Reshaping a minibinder for a Pirellulaceae nitrogen assimilation regulatory protein

A lone lysine sits on a loop of this target's binding site, which also includes a cluster of acidic residues and a hydrophobic helical surface. The target is a nitrogen assimilation regulatory protein from Pirellulaceae, or possibly one domain of it.

Target sequence: MPVNKQAHVVIVEDDPDVRDSLCAIITALGHQCVAFESAEKTLCYQELADCDCLLVDFNLPGMSGTDFLQEVQQFSDPPPACLYTGRVDPRIHDAAAGLQNTLVLEKGNDSNSIANYLQQLLDQSH

Starting minibinder, 85 residues: SLLREAEEELEESDEVIEEMEREENPKPGAKRVLASLRRHAAKMRRLLAELESLPPEEREERTDVRASLAKRIDFSRLQIAFLRQ

A model of the two together, with the target as the first chain:
Amino acid sequence: MPVNKQAHVVIVEDDPDVRDSLCAIITALGHQCVAFESAEKTLCYQELADCDCLLVDFNLPGMSGTDFLQEVQQFSDPPPACLYTGRVDPRIHDAAAGLQNTLVLEKGNDSNSIANYLQQLLDQSH
Amino acid sequence: SLLREAEEELEESDEVIEEMEREENPKPGAKRVLASLRRHAAKMRRLLAELESLPPEEREERTDVRASLAKRIDFSRLQIAFLRQ
């Protein structure tokens, strides 16, 4: 039964159209998707520590994506995370240097990095 | 460049939209993702036109518009990958 392969994905993204697009794809793949507009709201989510995967925008207003992931790493079993950006920012690698279990997706290094990551998830679900 | 990348992505989006409109047996979720792709393409066109209306030196200064355009290119590619699977 497909329930055993269902992932619980949490998204932190301030753009409502991007949140909708990601959730549409993730739920179409049979996974559970919960999306939040800010890091602050995401930290209040009771099931955050139990999710299977975080997709986090580097360029969040307020608490940054890297600050958010630093808070998450204090959990006893932090979920794996993907820190992504839609623009070239040479600081993303330095900012992410202290983060464990975190994949950095940057547009300049691989113009379809997010697509490649989620394509791997697509391949795994079939 | 970002603007060239956006133009190429819009061409790819147009092709996929035409292809999916001819599909008689779309897979589950395809209609929702296709609708989302159309919205992203429309917004990418507006952002591209906004940047093209500016002198080249001013385009680099509009980091807000460039960031939004770059995100939409990335997510358009994800949508296309889903639809073509």

All structures and outcomes here were computed rather than measured.

The starting binder leaned mainly on helix 4. Its Lys71 and Arg72 met the target's acidic cluster, while its Phe75, Leu78 and Phe82 covered the hydrophobic surface. Binder Glu5, in helix 1, paired with that loop lysine, target Lys107. Each variant was made from the binder's best design so far and compared with it, and swaps were carried forward only where stated.

1. Phe82→Leu was predicted to weaken binding. The helix 4 phenylalanine had rested against target Ala28 and Leu29, and with leucine the binder could not be placed reliably. The smaller side chain may have covered this hydrophobic patch too poorly.

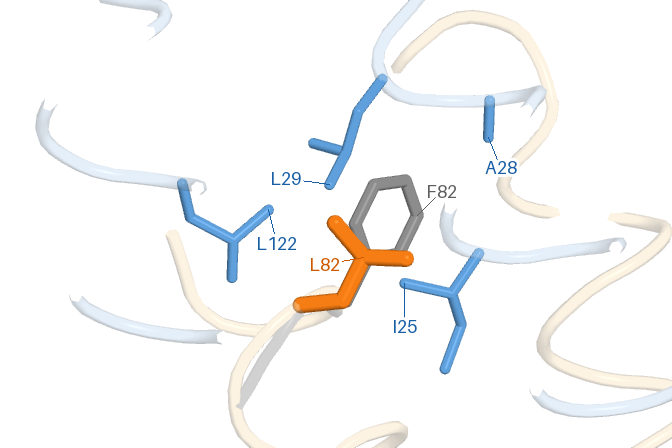
Phe82→Leu is overlaid on the earlier pose, with the old side chain gray, the new one orange and target Ile25, Ala28, Leu29 and Leu122 blue. These views use one predicted model apiece and draw its polar contacts as dashes; the description keeps to bonds found in a majority of the models.

2. Arg77→Glu ranked higher and was carried forward. Arginine at this helix 4 position had no lasting partner, whereas glutamate formed a salt bridge with target Lys107. Offering the lysine an opposite charge plausibly helped, although a new contact is not necessarily an essential one.

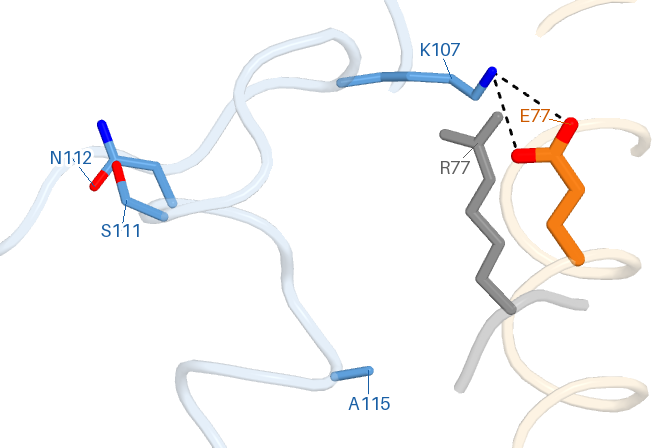
Arg77→Glu is shown with target Lys107, Ser111, Asn112 and Ala115.

3. Leu78→Phe left the ranking about the same. In helix 4, leucine had touched target Ile25 and Ala115, while the ring reached Leu105 and Ile114. Binder Phe75 lost target Ile114, and binder Lys71 gained a salt bridge to target Asp14, suggesting an even trade.

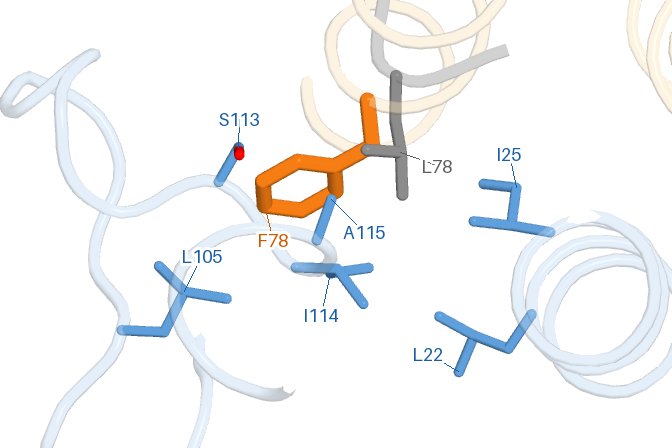
Leu78→Phe appears among target Ile25, Leu105, Ile114 and Ala115.

4. His40→Asn was inferior by the score. The helix 2 histidine had hydrogen-bonded to the backbone of target Asp17 and leaned on Val18. Asparagine kept neither contact, perhaps because it lacked the ring's reach and packing surface.

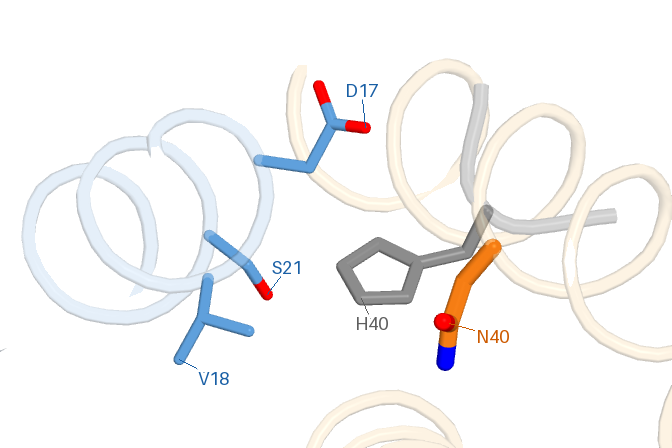
His40→Asn is drawn with target Asp17, Val18 and Ser21.

5. Phe82→Arg ranked far lower. Phenylalanine had covered target Ala28 and Leu29, but arginine left the binder's placement uncertain. A charged group is costly to remove from water, which probably made it a poor match for this nonpolar patch.

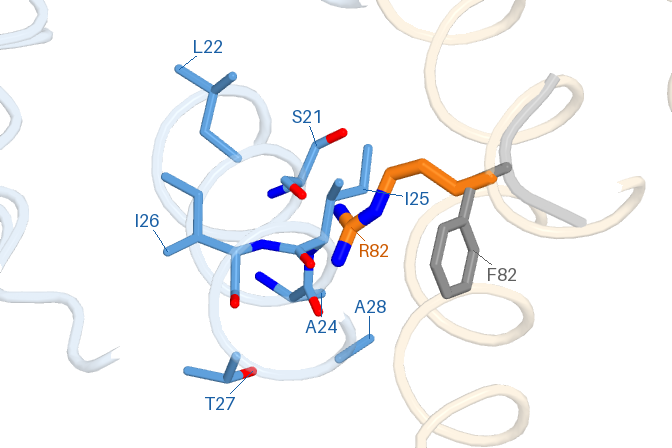
Phe82→Arg is overlaid on the earlier pose near target Ala24, Ile25 and Ala28.

6. Pro28→Ala was predicted to weaken binding greatly. This binder loop proline had only grazed target Ala28, yet no dependable complex emerged without it. The contacts do not explain the loss, though proline's rigidity may have shaped the loop before helix 2.

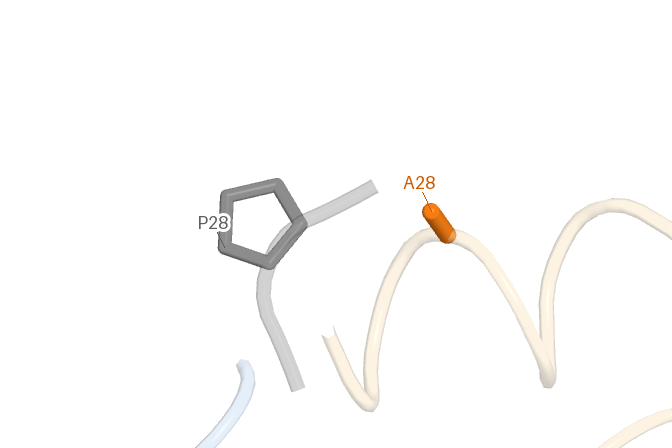
Pro28→Ala is overlaid on the earlier pose, with no target residue close enough to draw.

7. Glu77→Lys/Leu78→Ala ranked about level with the best design so far. Binder positions 77 and 74 both lost salt bridges to target Lys107, and the new lysine merely brushed target Ala115. Alanine met target Leu118 in place of Ile25 and Ala115. The contacts do not explain this tolerance, but those bridges were evidently dispensable in this combination.

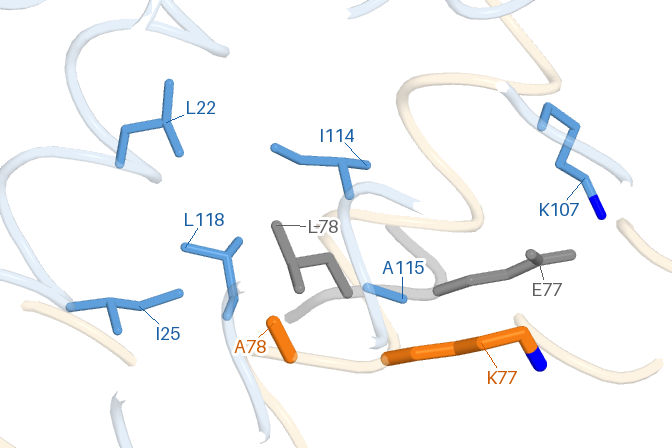
Glu77→Lys/Leu78→Ala is shown with target Ile25, Lys107, Ala115 and Leu118.

8. Arg39→Lys made little difference to predicted binding. The helix 2 arginine had formed a salt bridge with target Asp20, while lysine scarcely reached Asp17. Binder Phe75 also lost target Ile114, but binder Lys71, Gln79 and Phe82 gained contacts with target Asp14, Ser21 and Ile25, respectively. These gains and the conserved charge may have compensated.

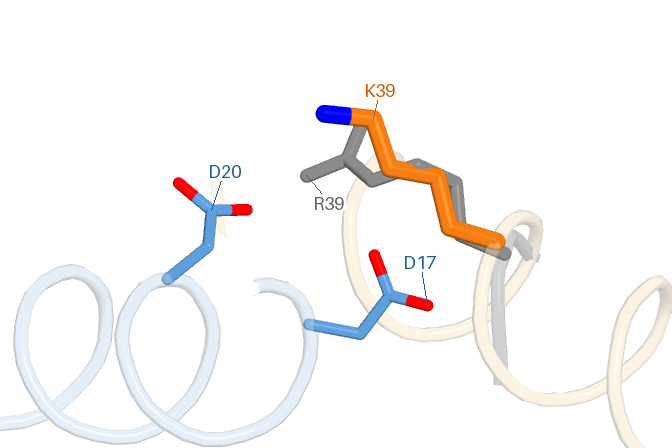
Arg39→Lys appears beside target Asp17 and Asp20.

9. Glu77→Arg/Phe82→Arg was far inferior by the score. The old residues had engaged target Lys107 and the Ala28 and Leu29 patch, and the variant had no trustworthy placement. Arginine had already been unfavorable at each position separately, especially 82, so both swaps may have contributed.

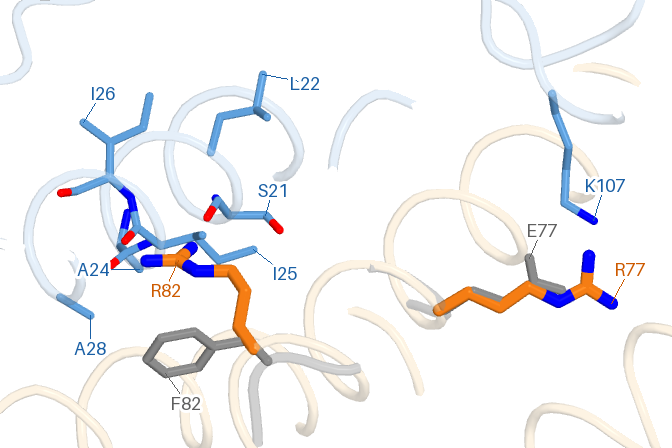
Glu77→Arg/Phe82→Arg is overlaid on the earlier pose near target Ile25, Ala28 and Lys107.

10. Gln79→Asn was predicted to strengthen binding and was kept. Both amides hydrogen-bonded from helix 4 to target Ser21, so the contact changes lay elsewhere. Binder Arg32, Ser36 and Arg39 gained packing against target Cys23, Ser21 and Asp17, respectively, while binder Val33 left target Ile25 and binder His40 lost its backbone hydrogen bond. The shorter side chain may have let helix 2 settle differently.

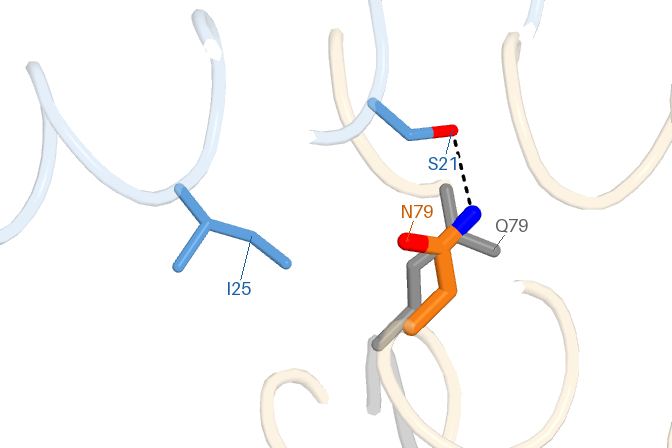
Gln79→Asn is drawn with target Ser21 and Ile25.

11. Pro28→Tyr ranked far worse. Proline's touch on target Ala28 had been marginal, but with tyrosine the complex could not be modelled confidently. A small and a large replacement had now fared alike, pointing to loop geometry more than size.

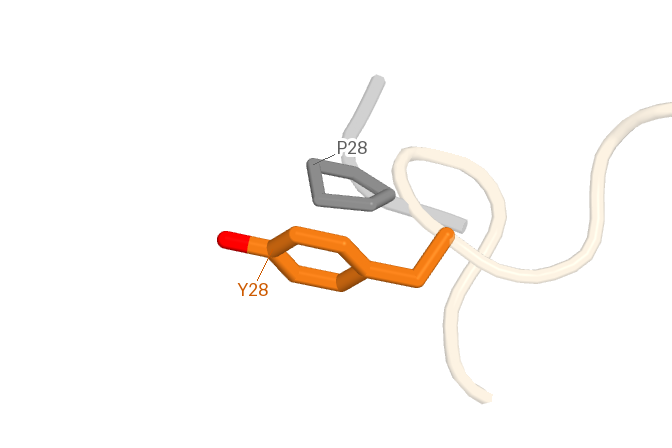
Pro28→Tyr is overlaid on the earlier pose, with no target residue within drawing range.

12. With His40→Thr, the design was predicted to bind more weakly. Histidine had lain against target Asp17 and Val18 and hydrogen-bonded to Ser21, whereas threonine held no stable contact. Contacts elsewhere were both gained and lost. Like asparagine, threonine was probably too short to replace the ring.

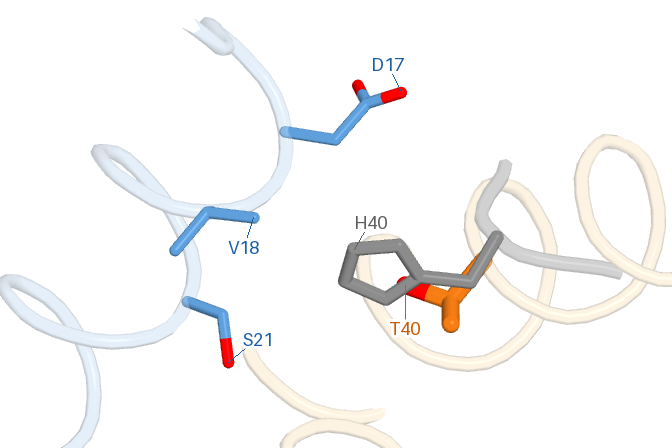
His40→Thr is shown with target Asp17, Val18 and Ser21.

13. Lys71→Glu ranked lower. The helix 4 lysine had formed salt bridges with target Glu13 and Asp57. Glutamate preserved the packing against target Val18 but brought negative charge close to Glu13, Asp15 and Asp57, most likely turning attraction into repulsion.

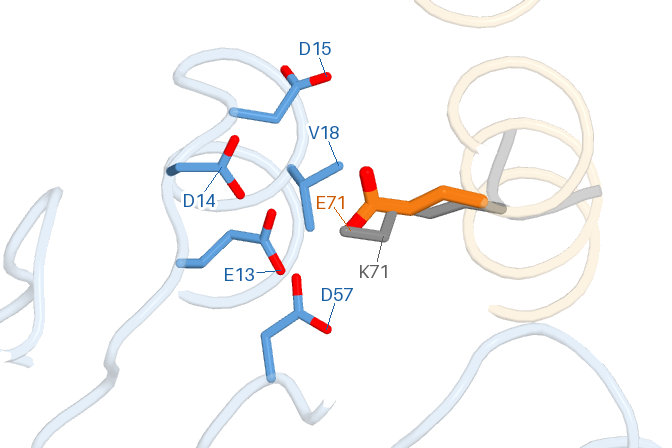
Lys71→Glu appears among target Glu13, Asp14, Asp15, Val18 and Asp57.

14. Glu5→Tyr/Gly29→Tyr was predicted to weaken binding. Binder position 5 gave up its salt bridge, by then with target Arg87, and found no replacement. In the binder's loop, Tyr29 rested on target Ala28, which glycine had hardly reached. Either the lost charge or the loss of glycine's flexibility could have been responsible.

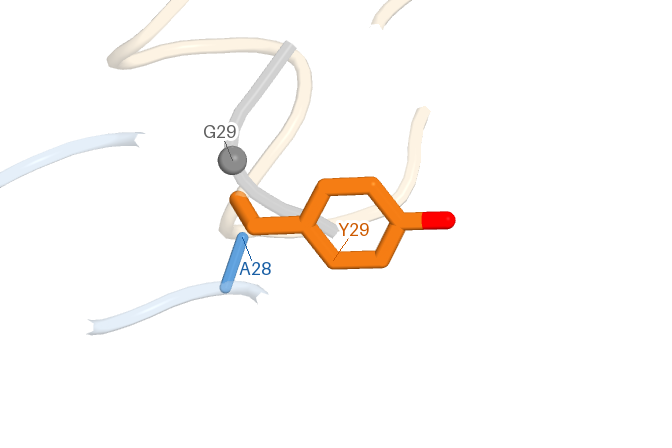
Gly29→Tyr is drawn beside target Ala28.

15. Glu5→Arg/Val33→Phe ranked worse. Binder Arg5 lost the bridge to target Arg87 and lay against the like-charged Lys107. In helix 2, Phe33 extended valine's contact with target Ala24 to Ile25 and Ala28, but binder Arg32 and Ser36 lost packing. Repulsion and crowding were both plausible, and this variant could not separate them.

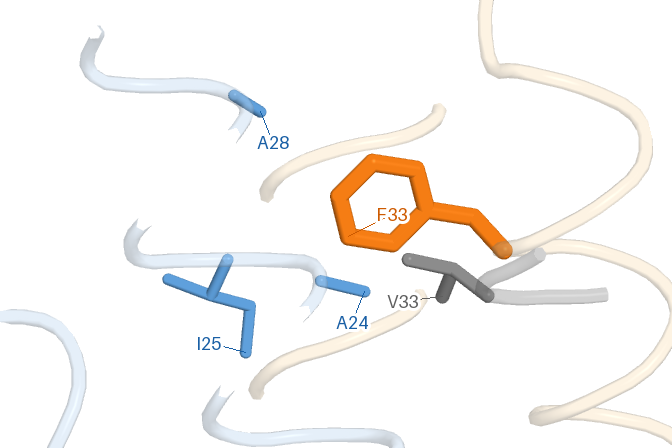
Val33→Phe is shown with target Ala24, Ile25 and Ala28.

16. Arg39→Tyr was inferior by the score. Tyrosine still touched target Asp17 but forfeited arginine's salt bridges to Asp17 and Asp20, although binder Lys43 picked up the former. Since lysine had been tolerated here, positive charge seemed to matter more than any particular bridge.

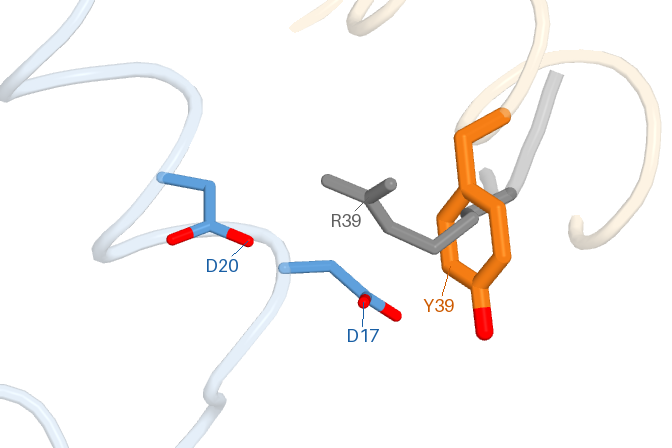
Arg39→Tyr appears beside target Asp17 and Asp20.

17. Ser36→Thr ranked better and was retained. The helix 2 serine had contacted target Ser21, and threonine reached Asp20 as well. Its extra methyl group probably filled a little space while preserving a hydroxyl suited to polar surroundings.

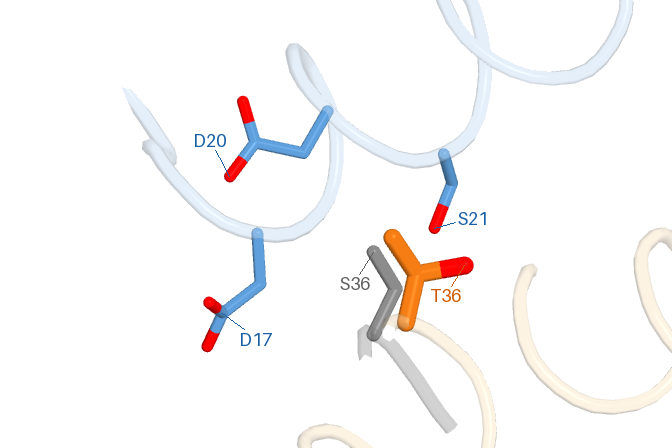
Ser36→Thr is drawn with target Asp17, Asp20 and Ser21.

18. With Arg72→His/Asp74→Met, the design was predicted to bind more tightly, and both helix 4 swaps were kept. Histidine replaced salt bridges to target Asp15 and Asp17 with a hydrogen bond to Asp15. Methionine exchanged bridges to target Arg87 and Lys107 for packing along Thr85, Glu106 and Lys107. Binder Glu5 switched to target Lys107, and binder Lys43 paired with target Asp15. Burying less charge may have helped, but neither swap was tested alone.

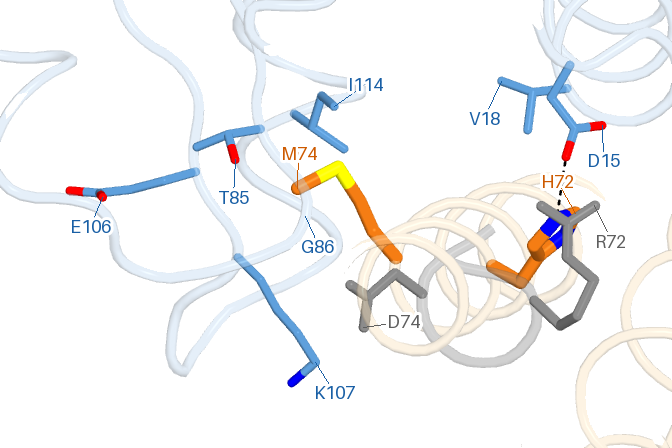
Arg72→His/Asp74→Met is shown with target Asp15, Thr85, Glu106 and Lys107.

19. Pro28→Tyr/Ala81→Glu ranked far lower. The loop proline and helix 4 alanine had only skimmed target Ala28 and Asn112, respectively, and the variant could not be positioned with confidence. Pro28→Tyr had caused a similar drop alone, so the glutamate's effect remained unknown.

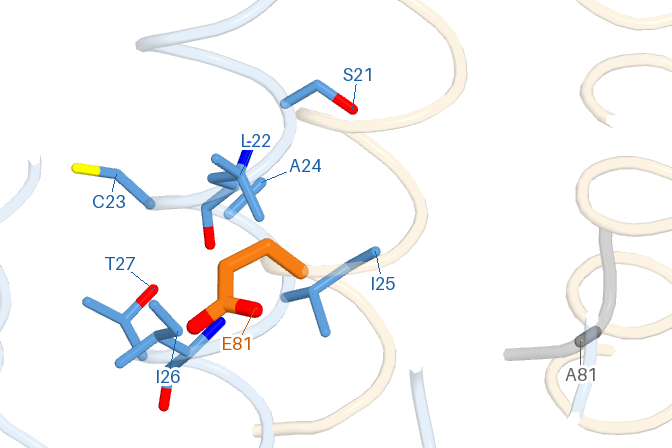
Ala81→Glu is overlaid on the earlier pose near target Ser21, Ala24 and Ile25.

The best design overall was variant 18, which carried Ser36→Thr/Arg72→His/Asp74→Met/Arg77→Glu/Gln79→Asn. It ranked far higher than the start, and its interface was predicted with confidence.

Final sequence: SLLREAEEELEESDEVIEEMEREENPKPGAKRVLATLRRHAAKMRRLLAELESLPPEEREERTDVRASLAKHIMFSELNIAFLRQ

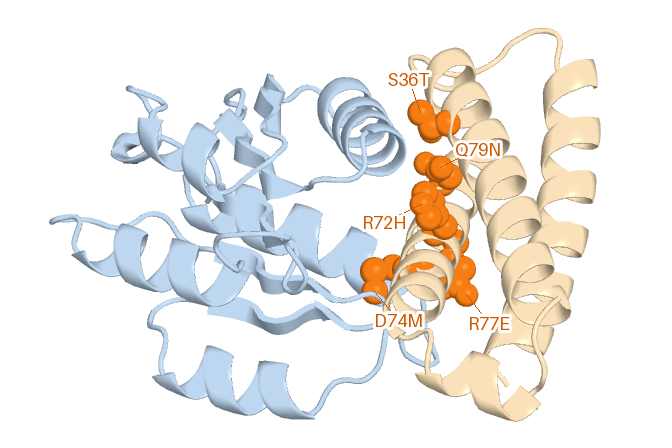
The final complex is shown with the target pale blue, the binder pale orange and the side chains that differ from the start as orange spheres.

Against this target, the predictions favored a hydrophobic stripe on binder helix 4. Phe75, never varied, lay against target Val18, Leu22, Tyr84 and Ile114, position 78 tolerated different nonpolar sizes, and position 82 preferred phenylalanine over target Ala28. The same helix did best with positive Lys71 in the target's acidic cluster and the short amide of Asn79 at target Ser21. Binder His72 and Met74 were favored as a pair, while binder Glu5 and Glu77 complemented target Lys107, though neither was shown to be indispensable.

On binder helix 2, the predictions favored compact Thr36, a histidine ring at 40 against target Val18 and Ser21, and a positive residue at 39 facing target Asp17 and Asp20. They disfavored an acid in the acidic cluster, leucine or arginine at binder position 82, shorter side chains at 40, and replacing binder Pro28, however little of the target it touched.